# Side-chain swaps in a minibinder against a Pseudomonas SOS response-associated peptidase

The surface covered by the binder consisted mostly of loops on the target, a Pseudomonas SOS response-associated peptidase. It took in the N-terminus, a stretch rich in lysine, glycine and proline, and a loop near the C-terminus. All structures and binding effects here were computed, and experiments would be needed to confirm them.

Target sequence: MCGRFVQAAAPGAYVKPLSLQGELFGEVSDTQIERYNVAPSTAVWVLTSEEGGARSQTLRWGWAPHWVKGGKPPAINARAETLWTSKYWSAARHHRLIVPADGWYEWVAAEGKQPYYIHATNQAPLFFAAVGLYPTQTRVEQNDDGFAIVTGAADAGLLNIHDRRPLVLPPAVATEWLDNATPTERIEEIAALSGLAADAFTWHQVGKPVGNVKNQGESLIEAST

Starting binder, 63 residues: MTLEELLEAYEQLKKEDGDSDIISFEDFLDEIEEYYRFALGDDFDEEMQERFDRFRKEYKNYR

Co-folded model of the target and the binder:
């Protein structure tokens, strides 16, 4: 499960490698975001699908359909294998977004819940595929707006931490994911087949202070040994 | 939040998801606990951990 990540660069730095087509709605700041410990339920900077382009906005991490009641929290991940058939996702599955990130954290239970920071071998931005509900040119903000990160089966060789990992798209594929015109069959193919493989990533141990959601700062991603 | 409330939510999700693969109630509890561990971090204290452990113990006796 992807449950913590880093989004520290400026929005403009995340947009640049995407080569988006059409209009980019919303403000794209050159100020670094500096979030080294992004947690569920917080507002996250995202790029959402939009008629005629994409939209820069913030959106809560976590989504549930309006009919879900009682003690279950919003989902933060959506399984690619059931995304297209589950009634849970029926309202969100056609509303795509990209969550730019520098990397994410994983905790290895077999090592006493040792946290690791995972990032691209070339230090390029990561683009998480996501679905949700959000404001658009034709839809006003709703109280239950939010998103979940699409996940798939973990590759052999990606730390072997969990059986699940985030769907991380190459920039050109991330642009296809955002495009409202991309056919549904292609979107389903992207979710199943087009994520970066484990050899695109490297990782190192980090200190346990990342476990505290109130801790922030660049020191959180520094190797602990 | 009570075990009874979580059982009701689980049964609702099973009914609504129809032909989807249904996770076990234990896996459902693990996902909820994981959400709170990520969202609360170190504020996920011993009392919260004991609550989920009690839910698992009660569920084993319930079924």
């Amino acid at each position: 499960m992807c449950g913590r990540f880093v989004q520290a660069a400026a929005p403009g730095a995340y947009v640049k490698p995407l080569s988006l087509q059409g209009e980019l709605f919303g403000e794209v700041s050159d100020t670094q975001i500096e979030r080294y410990n992004v947690a569920p339920s917080t507002a996250v900077w995202v790029l959402t699908s939009e008629e005629g382009g994409a939209r820069s906005q913030t959106l809560r991490w976590g989504w549930a359909p309006h009919w879900v009641k009682g003690g279950k929290p919003p989902a933060i991940n959506a399984r690619a294998e059931t995304l297209w058939t589950s009634k849970y996702w029926s309202a969100a599955r056609h509303h795509r977004l990209i969550v730019p990130a520098d990397g994410w954290y994983e905790w290895v239970a077999a090592e006493g819940k040792q946290p690791y920071y995972i990032h691209a071998t070339n230090q390029a931005p990561l683009f998480f595929a996501a679905v949700g509900l959000y404001p658009t040119q034709t839809r006003v903000e709703q109280n239950d707006d939010g998103f979940a990160i699409v996940t798939g089966a973990a590759d052999a060789g990606l730390l072997n931490i969990h059986d699940r990992r985030p769907l991380v798209l190459p920039p050109a594929v991330a642009t296809e994911w955002l495009d409202n015109a991309t056919p549904t069959e292609r979107i389903e193919e992207i979710a199943a087949l087009s994520g970066l493989a484990a050899d695109a990533f490297t990782w190192h141990q980090v200190g346990k202070p990342v476990g505290n959601v109130k801790n922030q700062g660049e020191s959180l991603i520094e190797a602990s040994t | 939040m009570t075990l009874e409330e979580l059982l009701e939510a689980y049964e609702q999700l099973k009914k609504e998801d129809g032909d989807s693969d249904i996770i076990s109630f234990e896996d459902f509890l693990d996902e909820i606990e994981e959400y709170y561990r990520f969202a609360l971090g170190d504020d996920f204290d011993e009392e919260m951990q004991e609550r989920f452990d009690r839910f698992r113990k009660e569920y084993k006796n319930y079924r």

The binder's first helix lay along target W67 to K72, and the following loop reached target S86 to Y88. Its second helix crossed target P73, P40 and M1, and the next loop met target G211. Each candidate was made from the incumbent, the best design so far, and compared with it. Swaps always refer to the binder.

## Q12H + Y35S

Predicted affinity decreased sharply with Q12H + Y35S. Binder Q12 had hydrogen-bonded to the backbone of target W67, while Y35 had rested against target P40, P73 and I76. Serine probably could not cover that nonpolar patch, but the candidate had no reliable placement, and either swap could have been responsible.

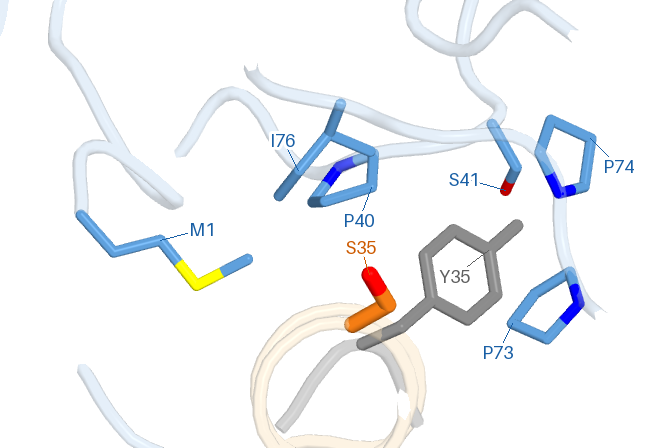
Y35S is shown near target P40, P73 and I76, with the old side chain gray, the new one orange and target residues blue. Here and below, any dashes link polar atoms that lie close in one sampled model; only those that persist from model to model count as bonds in the text.

## Y35V + F38W

Y35V + F38W also brought a large decrease in predicted affinity, leaving the binding position uncertain. Binder F38 had nestled among target M1, G3, P40 and W107, its backbone hydrogen-bonded to target R4. Tryptophan may have crowded this site, or valine may have been too short to replace Y35.

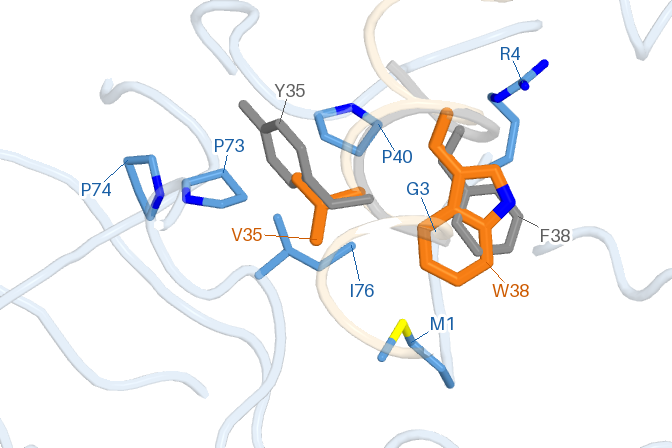
Y35V and F38W are shown with target M1, G3, P40 and P73.

## F38Y + R54E

With F38Y + R54E, predicted affinity was essentially unchanged. Binder Y38 kept the phenylalanine's contacts, suggesting room for a hydroxyl, and binder A39 gained contact with target P40. Position 54, in the third helix, had no lasting target contact with either charge.

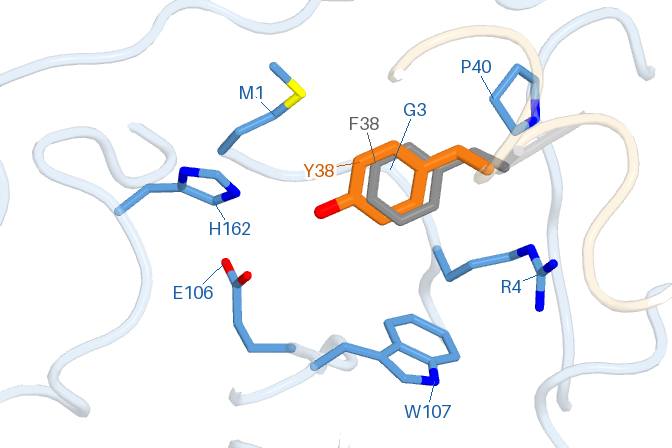
F38Y is shown among target M1, G3, R4, P40 and W107.

## L6I + E16L

L6I + E16L left predicted affinity about level. In the first helix, I6 only grazed target G71, where leucine had made firmer contact. Binder L16 stayed against target W67 and added K87, but binder D17 lost its hydrogen bond to the target Y88 backbone. These changes may have offset each other.

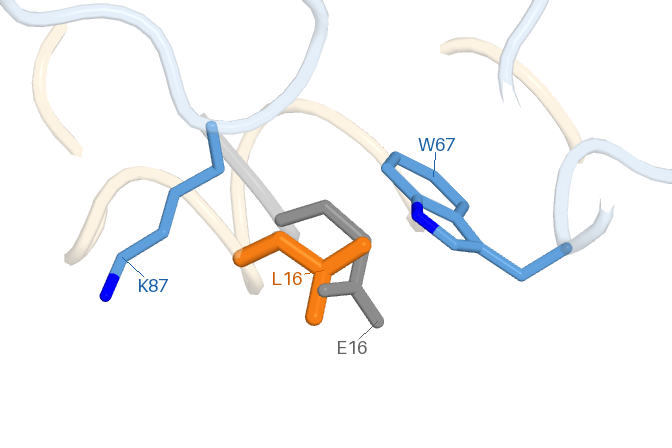
E16L is shown beside target W67 and K87.

## L13K + F38A

A steep decrease in predicted affinity followed L13K + F38A, and no dependable complex emerged. Lysine put a positive charge where binder L13 had touched target W67, K72 and Y88, while alanine removed the ring beside target P40 and W107. Either loss of hydrophobic contact could have been costly.

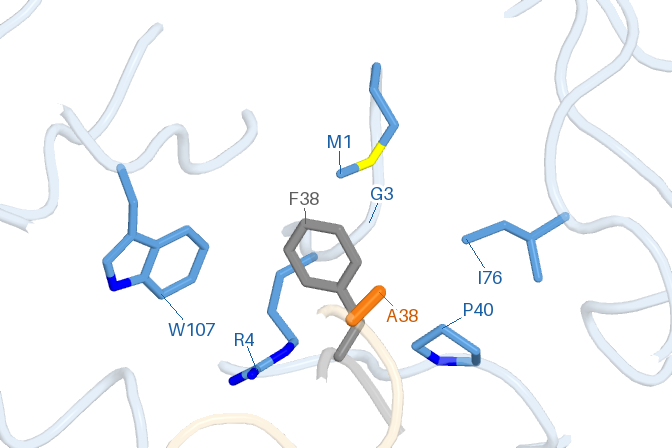
F38A is shown with target M1, G3, P40 and W107.

## Y35H + L40V

Predicted affinity decreased with Y35H + L40V. Binder H35 retained target P73 but lost P40 and I76, while position 40 of the binder skimmed target V213 both before and after. The smaller, more polar ring was the likelier cause. The starting design remained the incumbent.

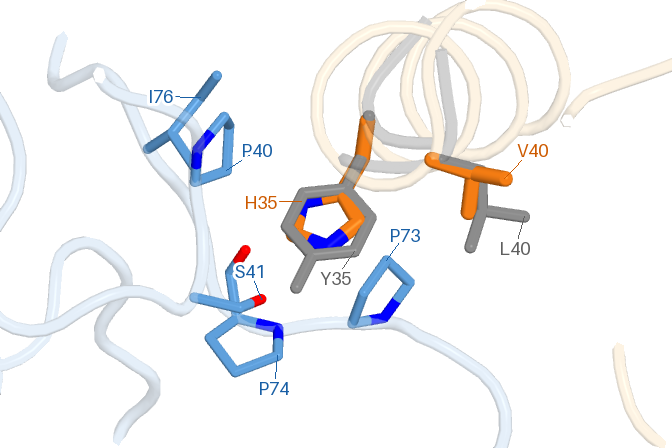
Y35H and L40V are shown with target P40, P73 and I76.

## L13I

L13I alone increased predicted affinity and became the incumbent. The isoleucine kept target W67 and K72 and exchanged Y88 for V68. Elsewhere, binder E8 formed a salt bridge with target K69, and binder D21 reached target R79 and hydrogen-bonded to T82. Branching closer to the backbone may have seated the first helix better while preserving its hydrophobic character.

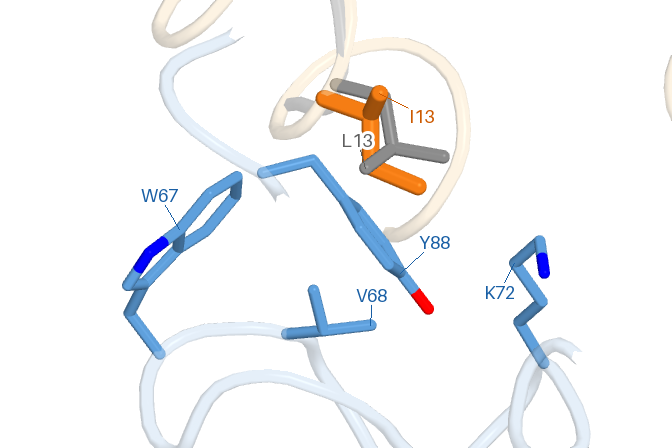
L13I is shown among target W67, V68, K72 and Y88.

## Q12D + E34Y

Q12D + E34Y decreased predicted affinity substantially. Binder Q12 had been hydrogen-bonding to the backbones of target W67 and K69, whereas D12 merely brushed W67. Aspartate is shorter and lacks glutamine's amide donor, which could explain this. Binder Y34 still touched target M1, but F38 no longer did, so both swaps remained suspect.

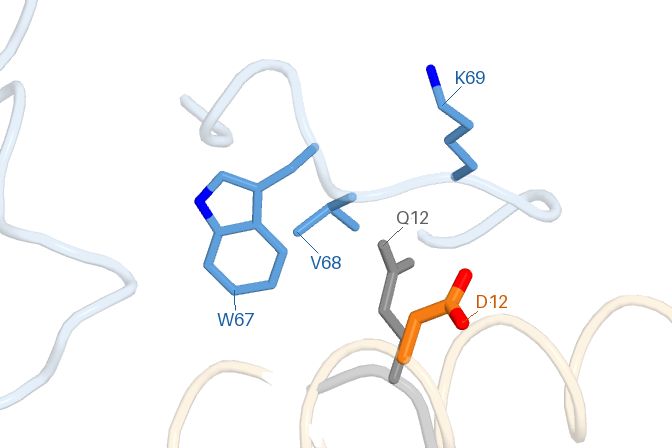
Q12D is shown beside target W67, V68 and K69.

## A9S + F38Y

Predicted affinity increased with A9S + F38Y, and both swaps were carried forward. Binder A9 had made only glancing contact with the target, but S9 hydrogen-bonded to the backbones of target K69, G71 and K72. Binder Y38 added a hydrogen bond to the target M1 backbone, and binder E5 made a backbone bond with target G71. Binder E8 lost its salt bridge, and Q12 its packing against target W67.

A small hydroxyl plausibly suited the loop's exposed backbone. The earlier neutral result with F38Y + R54E pointed toward serine, although neither swap was tested alone.

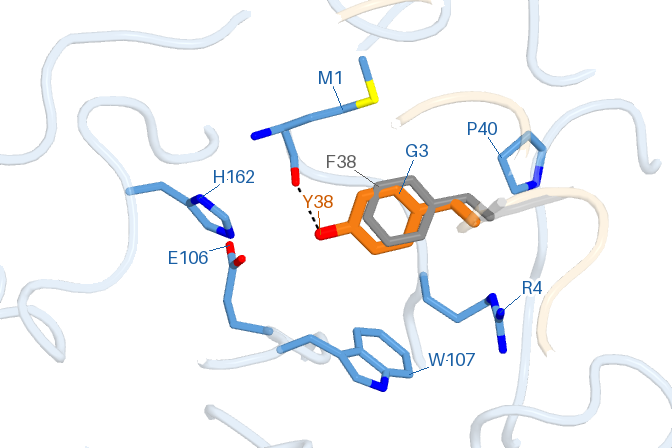
F38Y is shown with target M1, G3, R4, P40 and W107.

## E8Q + E34Q

E8Q + E34Q made no appreciable difference to predicted affinity. Binder Q8 still lay against target K69 and G70, and binder Q34 against target M1. Neither contact appeared to need a negative charge.

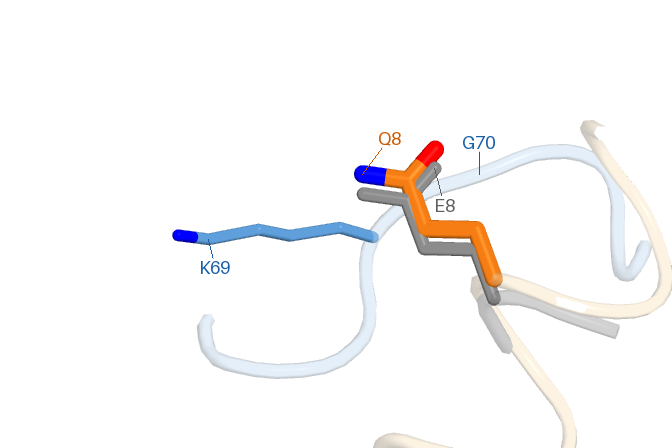
E8Q is shown beside target K69 and G70.

## I23K + E34Q

An increase in predicted affinity made I23K + E34Q the next incumbent. Binder position 23, in the loop after the first helix, had no persistent target contact as either residue, and Q34 touched target M1 as glutamate had. Binder Q12 regained its packing against target W67, but the contacts did not clearly explain the gain.

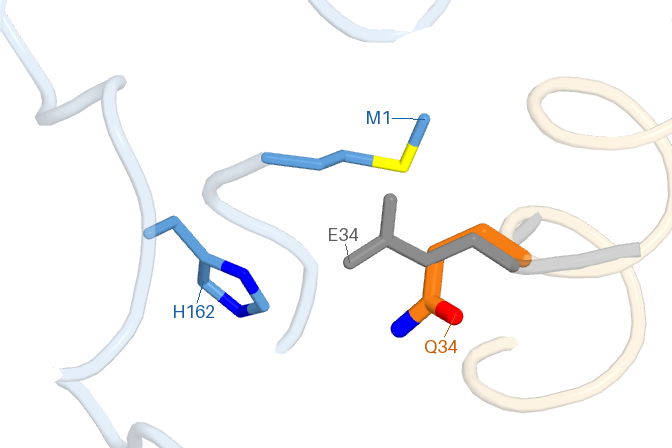
E34Q is shown near target M1 and H162.

## D21L + Y36S

Predicted affinity decreased heavily with D21L + Y36S. Binder D21 had touched target R79 and hydrogen-bonded to T82; leucine, unable to make that side-chain bond, lay against target Y88 instead. Binder S36 lost the tyrosine's faint contact with target P73. Binder E8, S9 and D19 also lost packing contacts, suggesting a wider disturbance that either swap could have started.

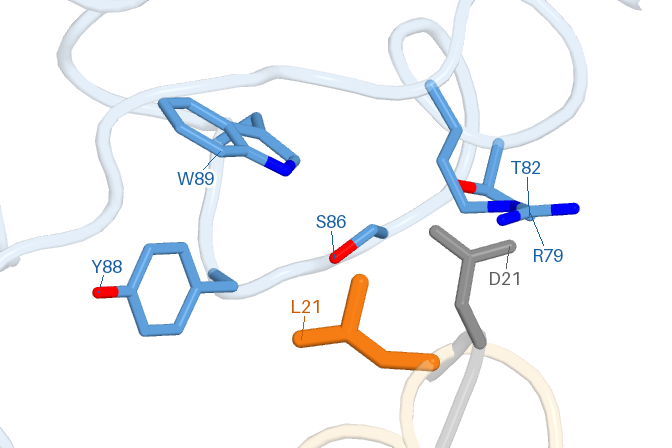
D21L is shown with target R79, T82 and Y88.

## E8Q

On its own, E8Q held predicted affinity roughly steady. Glutamine preserved the contacts with target K69 and G70, again suggesting that the charge was dispensable. Binder Q12 lost its packing against target W67 at no evident cost.

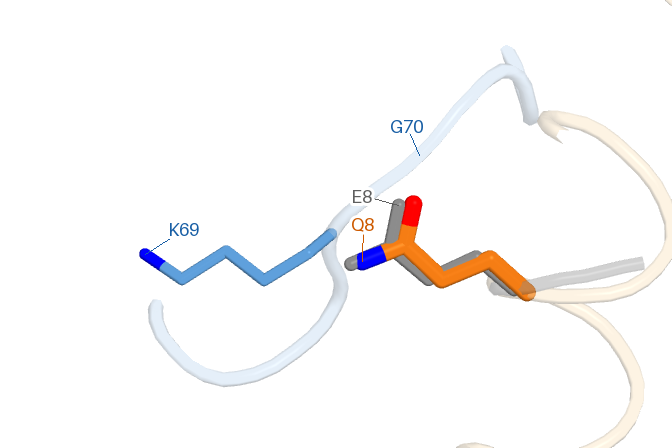
E8Q is shown next to target K69 and G70.

## A39L + G41N

A39L + G41N produced a large decrease in predicted affinity. Binder A39, near the end of the second helix, had fitted against target P40, whereas leucine only skimmed P40, S41 and V213. Binder N41 pressed against target G211, and binder D42 lost its backbone hydrogen bond to that glycine. The larger side chains may have pushed this turn out of position.

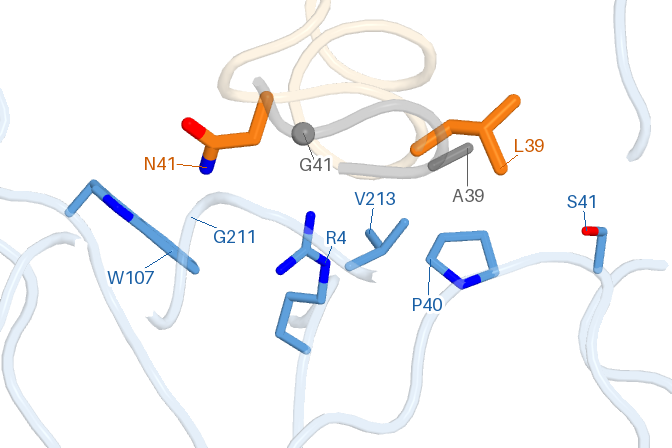
A39L and G41N are shown with target P40, S41, G211 and V213.

## Y38D + D43A

With Y38D + D43A, predicted affinity decreased greatly and the binder could not be placed with confidence. Aspartate put a short, charged group where the ring had met target M1, G3, R4, P40 and W107. Binder D43 had scarcely reached target K214, so losing the ring was the more plausible cause.

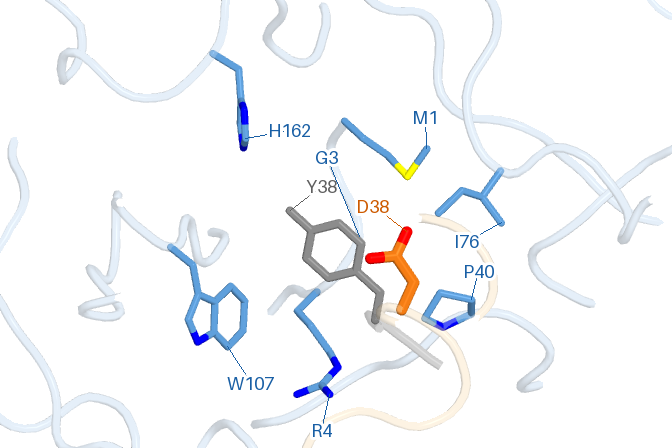
Y38D, laid onto the earlier design's pose, is shown with target M1, R4, P40 and W107.

## E8D + D42E

E8D + D42E decreased predicted affinity. The shorter binder D8 lost target K69 and G70, and binder E5 and S9 lost hydrogen bonds to that loop. The longer binder E42 bonded to target N212 but gave up the backbone bond with G211. Both charges were conserved, so side-chain length probably mattered at one or both sites.

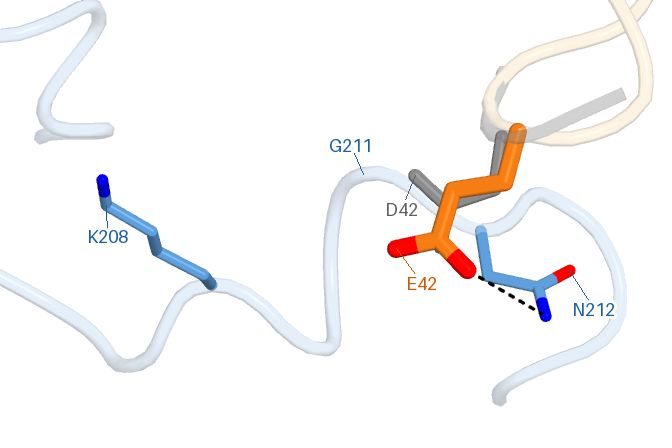
D42E is shown near target G211 and N212.

## R37E

Predicted affinity stayed about the same with R37E, and the swap was not kept. Binder R37, in the second helix, had sat near the like-charged target K113, and glutamate formed a salt bridge there. Competition from water may have left that pairing worth little.

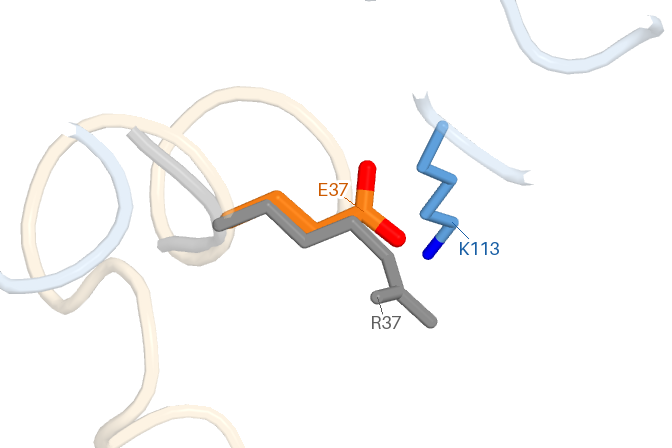
R37E is shown beside target K113.

## F28L + I32A

F28L + I32A increased predicted affinity, and both swaps were kept. Binder L28 still touched target K72, while A32 retained P73 and released K72. Binder I22 now contacted target K72, binder E31 formed a salt bridge with it, and binder Y35 reached target P74. Binder Q12 lost its contacts with target W67, and A39 with target P40. Less bulk on the second helix may have let the target's lysine and prolines settle more favorably.

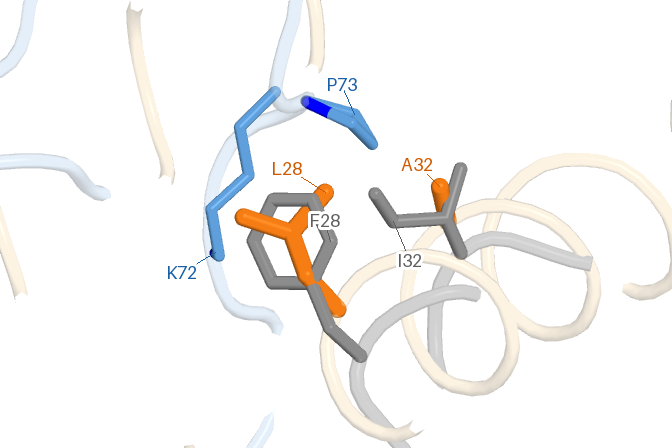
F28L and I32A are shown with target K72 and P73.

## The resulting design

That candidate was the best overall, combining A9S + L13I + I23K + F28L + I32A + E34Q + F38Y. Its modelled interface was confident, and its predicted affinity was far above the starting design's.

Final binder: MTLEELLESYEQIKKEDGDSDIKSFEDLLDEAEQYYRYALGDDFDEEMQERFDRFRKEYKNYR

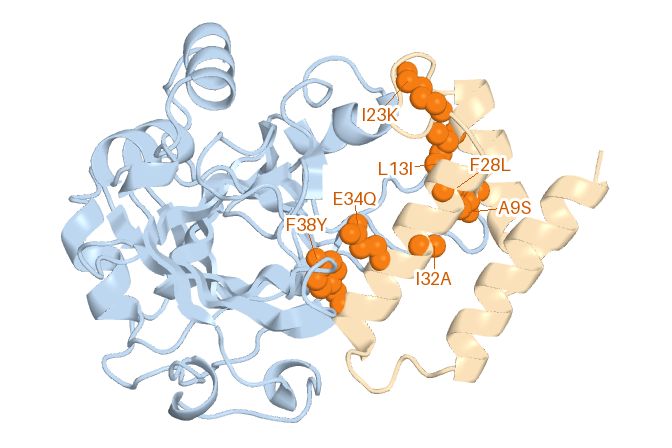
The final complex is shown with the target pale blue, the binder pale orange and side chains differing from the start as orange spheres.

## What this target wanted from a binder

The predictions favored two aromatic anchors on the binder's second helix: tyrosine at 35 over target P40, P73 and I76, and tyrosine or phenylalanine at 38 against target M1, G3, P40 and W107. Along target W67 to K72, they favored isoleucine at binder position 13, a small hydroxyl at 9 and glutamine at 12. Leucine at 28 and alanine at 32 were favored together beside target K72 and P73.

Binder aspartates supplied further contacts in the model: D17 with target S86 to Y88, D21 with target R79 and T82, and D42 with target G211 and N212. Removing the charge at binder position 8 or reversing it at 37 made little predicted difference.

The changes to avoid were shrinking either aromatic anchor, using tryptophan at 38, putting charge at 12 or 13, making 21 hydrophobic, enlarging 39 and 41, and altering side-chain length at 8 and 42. Each of these was tested alongside another swap, so the predictions argued against the combinations more firmly than against any single change.